Side-chain substitutions in a minibinder against a DUF1801 domain-containing protein

The target was a DUF1801 domain-containing protein. Its binding site consisted mainly of helical surface and an adjoining loop, with both nonpolar and charged side chains.

Target sequence: MKTDLIEIFQTIRASLQPYATLGFDNRTNSETIYDLWSNKNVEIDGTKRNELFFCSISIESDSVHLHIFPNDSNSDLKTVVADELGKLQTEDGVIKIQSLDDSLMEQIESAISASYKLYKERGWVV

The starting design was a helical minibinder of 92 residues: RRRRLLRALRRLRRRQRRFLELVRAVPHGAPLAPLLEGDPAAWSDAEILAAIDAYLAGRPDLDPGERERVRRDAFDLFVLHRRQFRRILAAL

Folding the sequences together gives this model.
Amino acid sequence: MKTDLIEIFQTIRASLQPYATLGFDNRTNSETIYDLWSNKNVEIDGTKRNELFFCSISIESDSVHLHIFPNDSNSDLKTVVADELGKLQTEDGVIKIQSLDDSLMEQIESAISASYKLYKERGWVV
Amino acid sequence: RRRRLLRALRRLRRRQRRFLELVRAVPHGAPLAPLLEGDPAAWSDAEILAAIDAYLAGRPDLDPGERERVRRDAFDLFVLHRRQFRRILAAL
Repeated sequence: MKTDLIEIFQTIRASLQPYATLGFDNRTNSETIYDLWSNKNVEIDGTKRNELFFCSISIESDSVHLHIFPNDSNSDLKTVVADELGKLQTEDGVIKIQSLDDSLMEQIESAISASYKLYKERGWVV
Repeated sequence: RRRRLLRALRRLRRRQRRFLELVRAVPHGAPLAPLLEGDPAAWSDAEILAAIDAYLAGRPDLDPGERERVRRDAFDLFVLHRRQFRRILAAL
């Protein structure tokens, strides 16, 4: 069980880094923030975009915040999260993590993998 | 002490297995699979770079800046993974 926010952040960041080799661009990489974006030109709901957010993790004052796109309540598109991880998700979609064990880490990895599969299926990443 | 080290090793093996699954799921990922199927403690720098360069050869869609970023980030990732494996194995 990890409860040190820096340790939690670094552990989750390590699981995200492979995605930077698979078509995502890491735009922010600091001691407290790591993000992944697709630079692919896409069209979503009739709107052309030259970038698309994938995920991010950051250290906040009382927790580590994890964002996994899509989590848009305006559409049928959202990343499926398992029960334990879903309990940590707020209404705005942010997942707030104050402790990390092996079970939660597996659920995080599965959620990111599920989002990646959706991105590949929809042509949102190269 | 030993129990903690074996748990850490299991976590590193799981992370590697996940990455292998990801590279197998994409058509351009095949060049990375042989490295990820092997023993990280035994990876040479030359083997790591060869796998990354073979992967990048299959990615003509990446511009020069993207290629350099991917090459650097991937090399750092594999070197860190190797170092973590070697450190745990040496402590066992």

All structures and binding effects described here were computed, and would need experiments to confirm them. Each variant was made from and compared with the reference, the best design up to that point. Substitutions always refer to the binder, and target residues are marked as such.

Y55W replaced a tyrosine in binder helix 3 that lay against target T21 and hydrogen-bonded to its backbone. In this variant, predicted recognition of the target was far poorer than in the reference. No reliable bound arrangement emerged. Tryptophan is bulkier and lacks the hydroxyl, so it probably could not reproduce the tyrosine's fit.

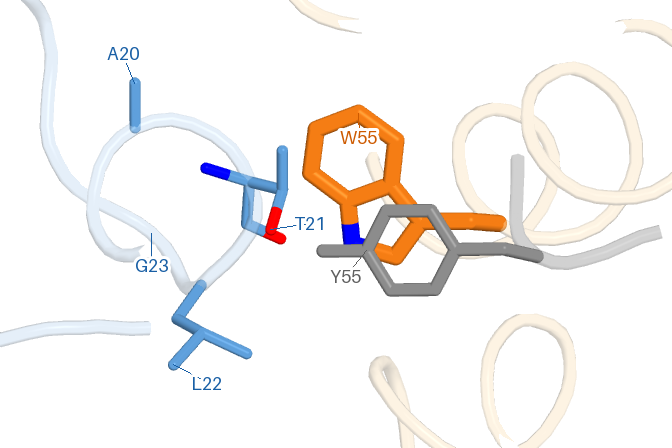
Y55W is shown with the old side chain in gray, the new one in orange, and target A20, T21, L22 and G23 in blue. Only one of the repeated predictions is pictured each time, with dashes for its possible hydrogen bonds; the discussion ignores those that don't recur across predictions.

L22F+R69I changed a helix 1 leucine nestled against target Y19, L22 and Y116, and a helix 4 arginine that formed a salt bridge with target D25. The computed verdict was a severely impaired binder, with no dependable placement. Crowding of the nonpolar patch, loss of the charge pair, or both could have been responsible.

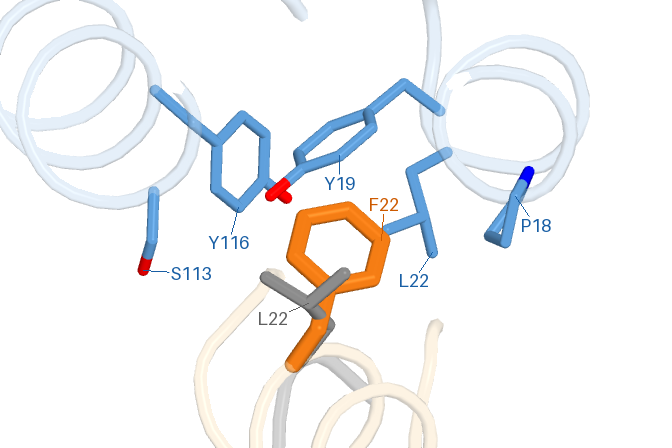
L22F is laid onto the earlier design's pose, near target Y19, L22 and Y116.

L22A+E66R shortened the same leucine and reversed the charge of a helix 4 glutamate that grazed target N39. This variant was predicted to be a much weaker binder than the reference. Its position on the target was uncertain. Alanine may have left the nonpolar patch uncovered, although this pair alone could not separate the two effects.

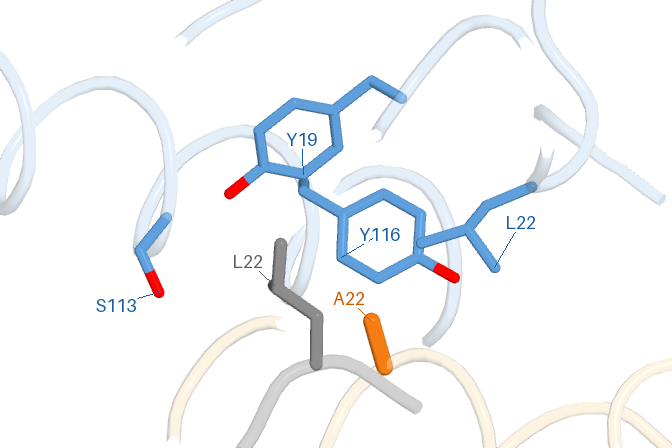
L22A is shown with target Y19, L22, S113 and Y116.

The R10N variant removed a helix 1 arginine paired with target D102. Toward the target, it was modelled as neither appreciably stronger nor weaker, and it was not kept. The asparagine made no lasting contact, while binder A74 settled against target T21. That salt bridge appeared dispensable, as charge pairs exposed to water often are.

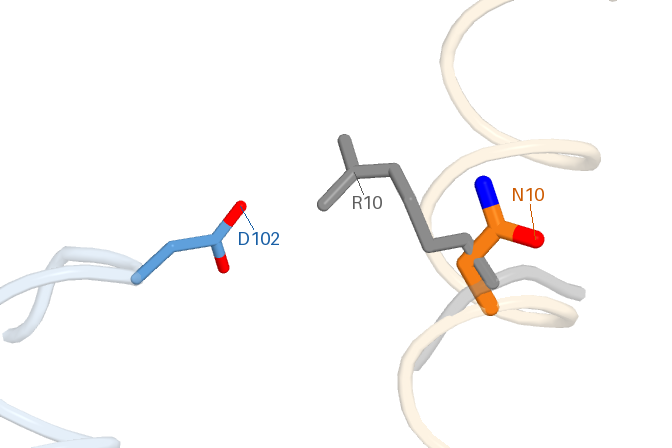
R10N is shown with target D102.

A74Y enlarged a helix 4 alanine that only brushed target T21 in the reference. The prediction judged it strongly detrimental. No convincing complex formed, perhaps because the space beside target T21 could not hold an aromatic ring.

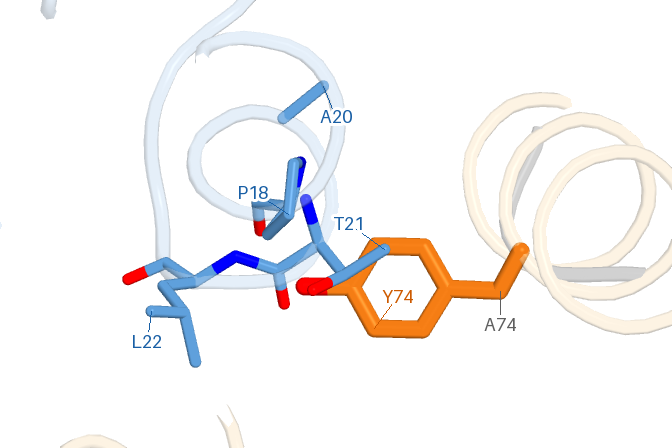
A74Y is laid onto the earlier design's pose, near target P18, A20, T21 and L22.

A50D placed a charge in helix 3, at a position with no persistent target contact. Following this substitution, predicted binding was reduced, and the binder's placement became uncertain. The interface contacts did not explain the loss, though aspartate generally suits helices less well than alanine.

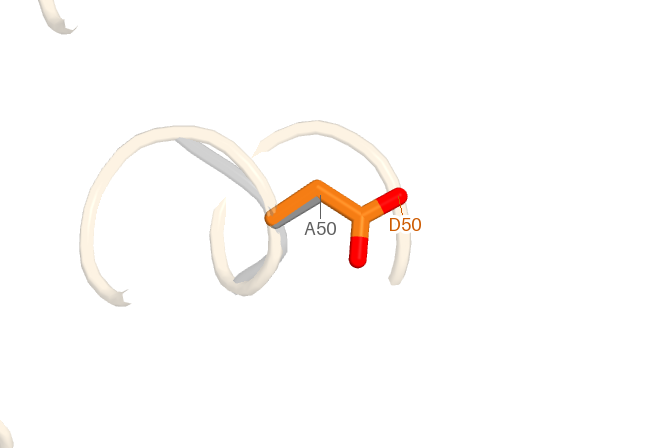
A50D is laid onto the earlier design's pose, with no target residue close enough to draw.

F19I+D73R changed a helix 1 phenylalanine resting on target P18 and a helix 4 aspartate that had no steady partner on the target. In this variant, computed recognition was poorer than in the reference, with no well-defined complex. Isoleucine may have matched the proline less well than a flat ring did, but the charge reversal could also have contributed.

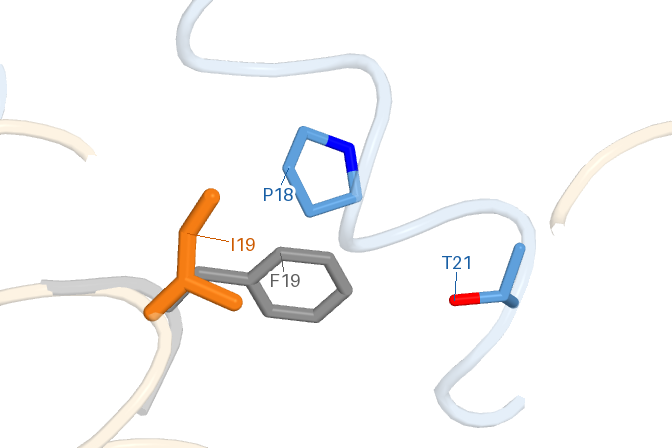
F19I is shown with target P18 and T21.

H28S shortened a loop histidine that lightly touched target L22, K120 and V126. The modelled verdict was an impaired binder that could not be placed reliably. Such faint contacts offered little explanation, although the histidine may have helped shape its own loop.

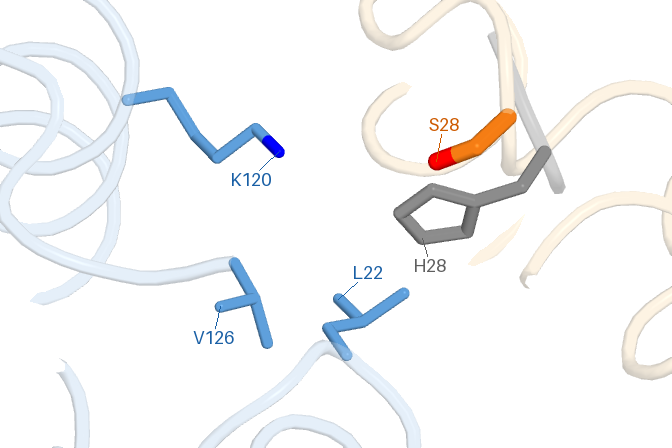
H28S is shown with target L22, K120 and V126.

F19Y added a hydroxyl to the ring lying on target P18. This variant was predicted to be a stronger binder than the reference, which until then had been the starting design. The tyrosine kept the proline contact and formed a hydrogen bond to target T21, apparently outweighing the loss of binder R14's contacts with target E106 and E109. F19Y became the reference.

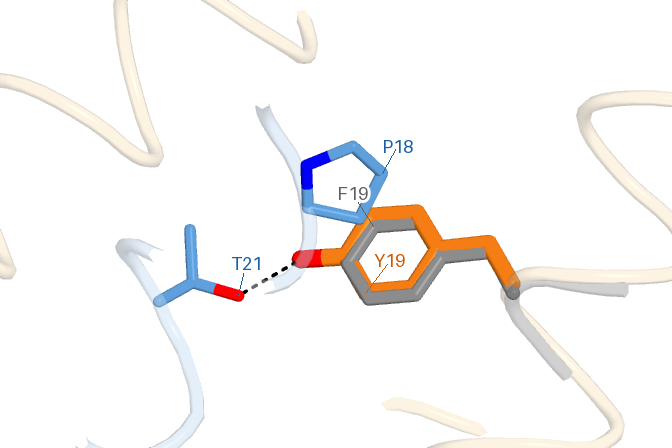
F19Y is shown with target P18 and T21.

R11K+R15K was built from this new reference, where binder R11 lay near the like charge of target K2 and binder R15 leaned on target A14. Toward the target, it was the weaker binder in the prediction. Binder K11 formed a salt bridge with target D102 but remained near target K2, while binder K15 only skimmed target A14 and E109. Poorer packing by the shorter lysine was one possible cause, though neither substitution was tested alone.

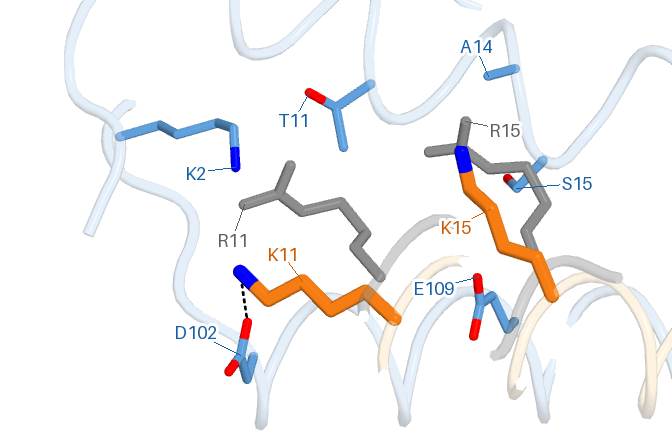
R11K+R15K is shown with target K2, A14, D102 and E109.

R15Y+A74H put rings in place of the arginine on target A14 and the alanine that now sat against target T21. The computed verdict was strongly detrimental, and no trustworthy arrangement was found. Crowding at binder position 74 would agree with A74Y, but the loss of the arginine could not be excluded.

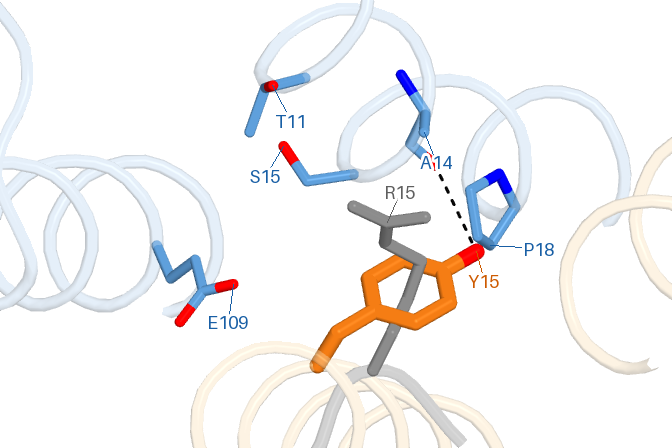
R15Y is shown with target T11, A14, S15, P18 and E109.

Y19R replaced the binder tyrosine that covered target P18 and hydrogen-bonded to target T21. Following this substitution, modelled binding was greatly reduced. The complex was poorly defined. Arginine can donate hydrogen bonds, but its flexible, charged chain was probably a poor substitute for a ring against proline.

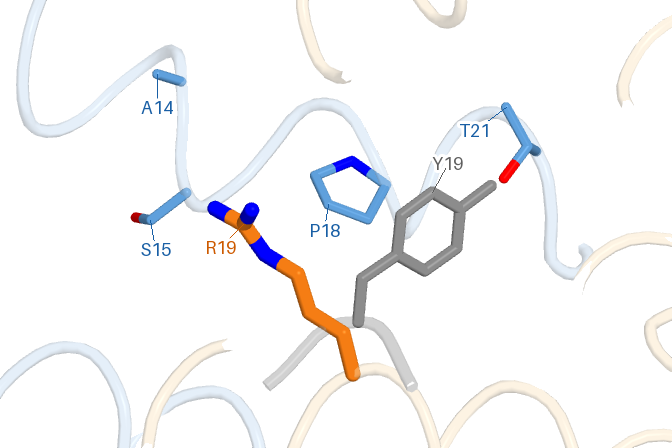
Y19R is shown with target A14, S15, P18 and T21.

Y19F+V26A removed the hydroxyl bonded to target T21 and trimmed a loop valine that rested on target Y116. Predicted recognition was far poorer than in the reference, with no secure placement. Because the starting design had held its position with phenylalanine, the smaller loop residue probably added to the cost of losing the hydroxyl.

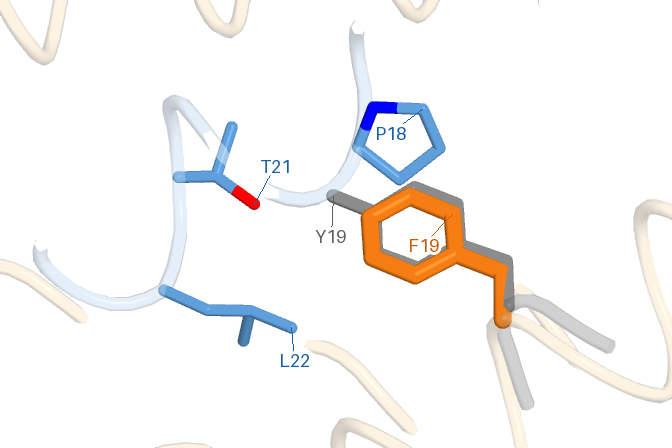
Y19F is shown with target P18, T21 and L22.

Y19L exchanged the tyrosine on target P18 and T21 for a branched, nonpolar side chain. The predicted verdict was a badly impaired binder, without a reliable bound structure. Hydrophobicity alone seemed insufficient. Together, the variants at this position suggested a preference for an aromatic ring, ideally one carrying a hydroxyl.

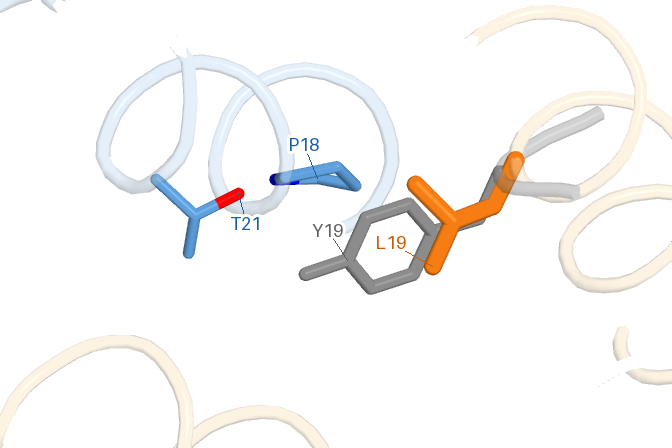
Y19L is shown with target P18 and T21.

E66R, now on its own, replaced a glutamate that had no steady target contact in the F19Y reference. This variant was predicted to be a much stronger binder. The arginine hydrogen-bonded to the backbone of target G23 and lay against target D25, where a positive side chain plausibly suited the acidic loop better.

The binder also shifted. Its R11 moved away from target K2 and onto target D102, its R15 left target A14 for a salt bridge with target E109, and its L32 met target T21, while its R18 lost packing against target E109. The gain may therefore have been spread across the interface. It also pointed to L22A as the likely liability in the earlier pair, although that variant lacked F19Y. F19Y+E66R became the reference.

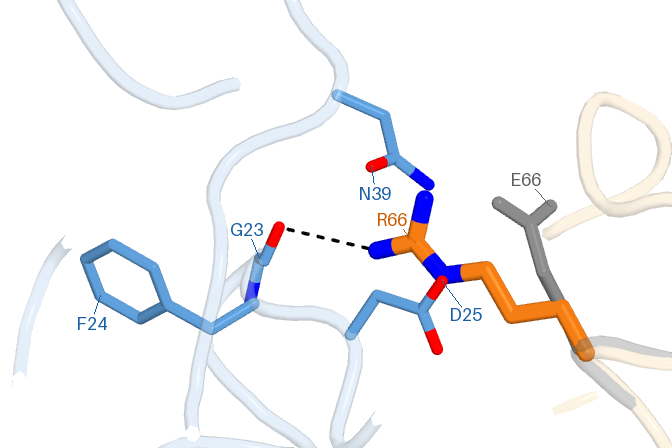
E66R is shown near target G23, F24, D25 and N39, with the old binder laid onto the new pose.

L77Y+L80Y changed two helix 4 leucines, the first lying on target Q17 and P18 and the second just reaching target A14. Toward the target, the variant was modelled as the stronger binder. Binder Y77 kept the leucine's contacts and extended to target A14, against which binder Y80 also settled, while binder R18 lost a salt bridge with target E106. The larger rings probably covered the target helix more fully, though neither could be credited alone. Both were carried into the reference.

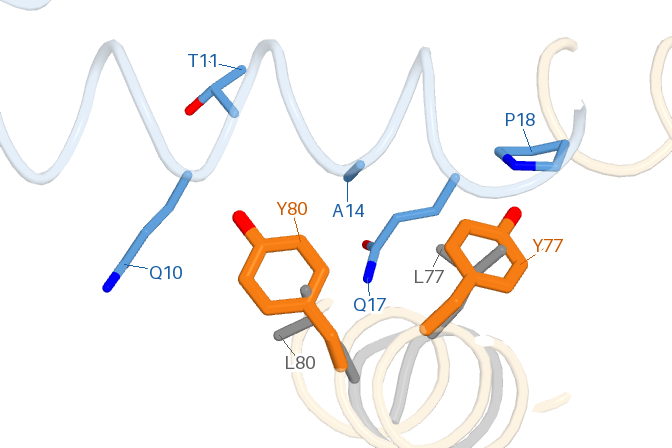
L77Y+L80Y is shown with target Q10, T11, A14, Q17 and P18.

V23Y enlarged a helix 1 valine in glancing contact with target L22. The prediction judged it detrimental. The new tyrosine pressed on target L22 and hydrogen-bonded to target T21, but binder Y19 lost its own bond to that threonine and turned to the backbone of target S15. The two tyrosines may have competed for one partner.

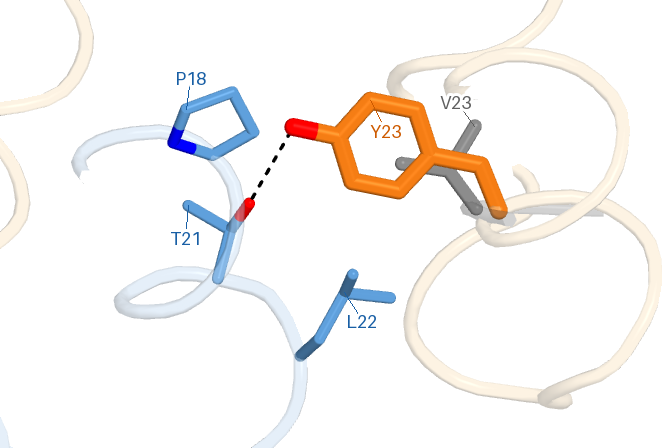
V23Y is shown with target P18, T21 and L22.

Y77F removed the hydroxyl from the ring spanning target A14, Q17 and P18. Following this substitution, predicted binding was essentially unaltered, and the reference was retained. Phenylalanine kept the same contacts, while binder R15 gained packing against target A14 and S15 and a hydrogen bond to the backbone of target T11. Unlike the hydroxyl at binder position 19, this one seemed unnecessary.

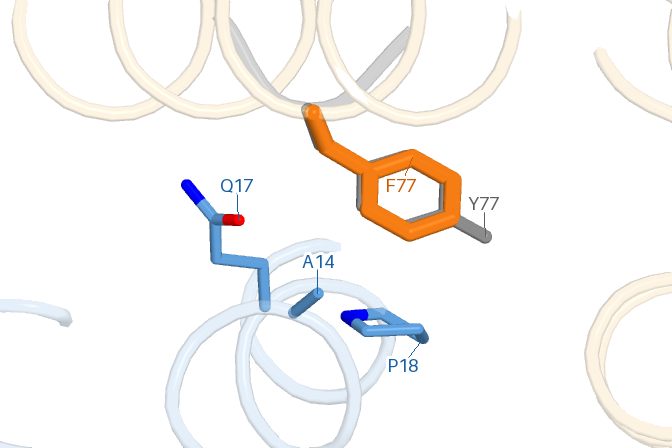
Y77F is shown with target A14, Q17 and P18.

R11D reversed the charge of an arginine that by then only grazed target D102 and E106. Computed recognition was about equal to that of the reference, which stayed in place. The aspartate sat near the like charge of target D102, while binder R15 gained contact with target E109 and binder Y80 with target Q10. Any repulsion was presumably screened by water or offset by these adjustments.

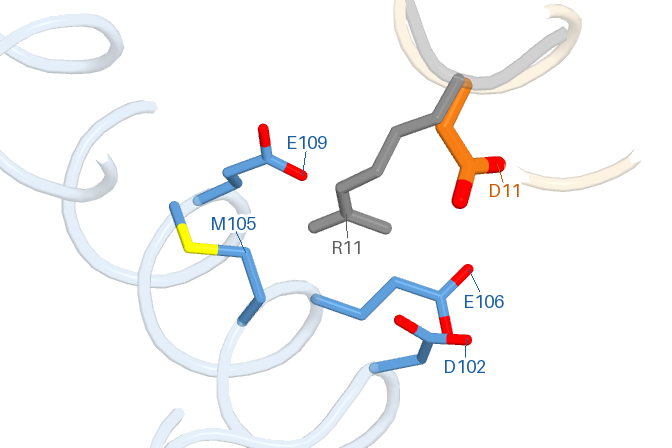
R11D is shown with target D102, M105, E106 and E109.

The best design overall was F19Y+E66R+L77Y+L80Y, predicted to bind far better than the start: RRRRLLRALRRLRRRQRRYLELVRAVPHGAPLAPLLEGDPAAWSDAEILAAIDAYLAGRPDLDPGRRERVRRDAFDYFVYHRRQFRRILAAL

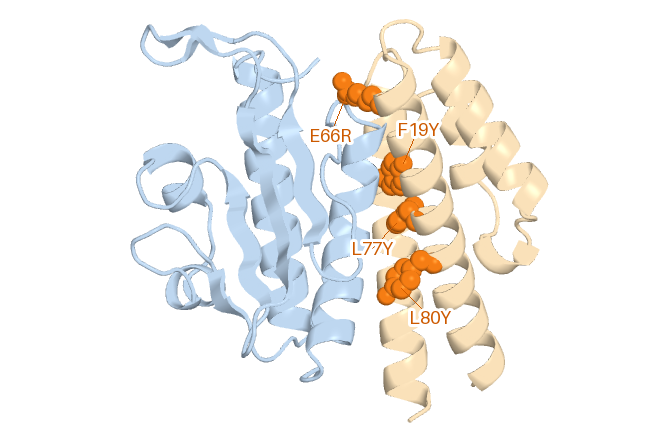
The final complex is shown with the target in pale blue, the binder in pale orange, and the side chains that differ from the start as orange spheres.

Against this target, the predictions favored aromatic side chains along the stretch from target A14 to T21. Tyrosine suited binder positions 19 and 55, where it both packed and hydrogen-bonded to target T21. Rings at binder positions 77 and 80 helped as a pair, with phenylalanine serving about as well at 77. Leucine at binder position 22 appeared to fit the patch of target Y19, L22 and Y116, although it was only ever changed alongside another residue.

Around this center, the favored design met the target loop at G23 to N26 with binder R66 and R69, and the acidic target E106 and E109 with binder R14, R15 and R18. Binder D73 hydrogen-bonded to target Q17, N29 and Y34, whereas binder positions 10 and 11 each tolerated losing their positive charge. On the binder, the predictions argued against nonaromatic residues at 19, tryptophan at 55, and bulky rings at 23 or 74. They also discouraged aspartate at 50 and shortening H28 or, probably, V26, so a residue with little target contact was not necessarily free to change.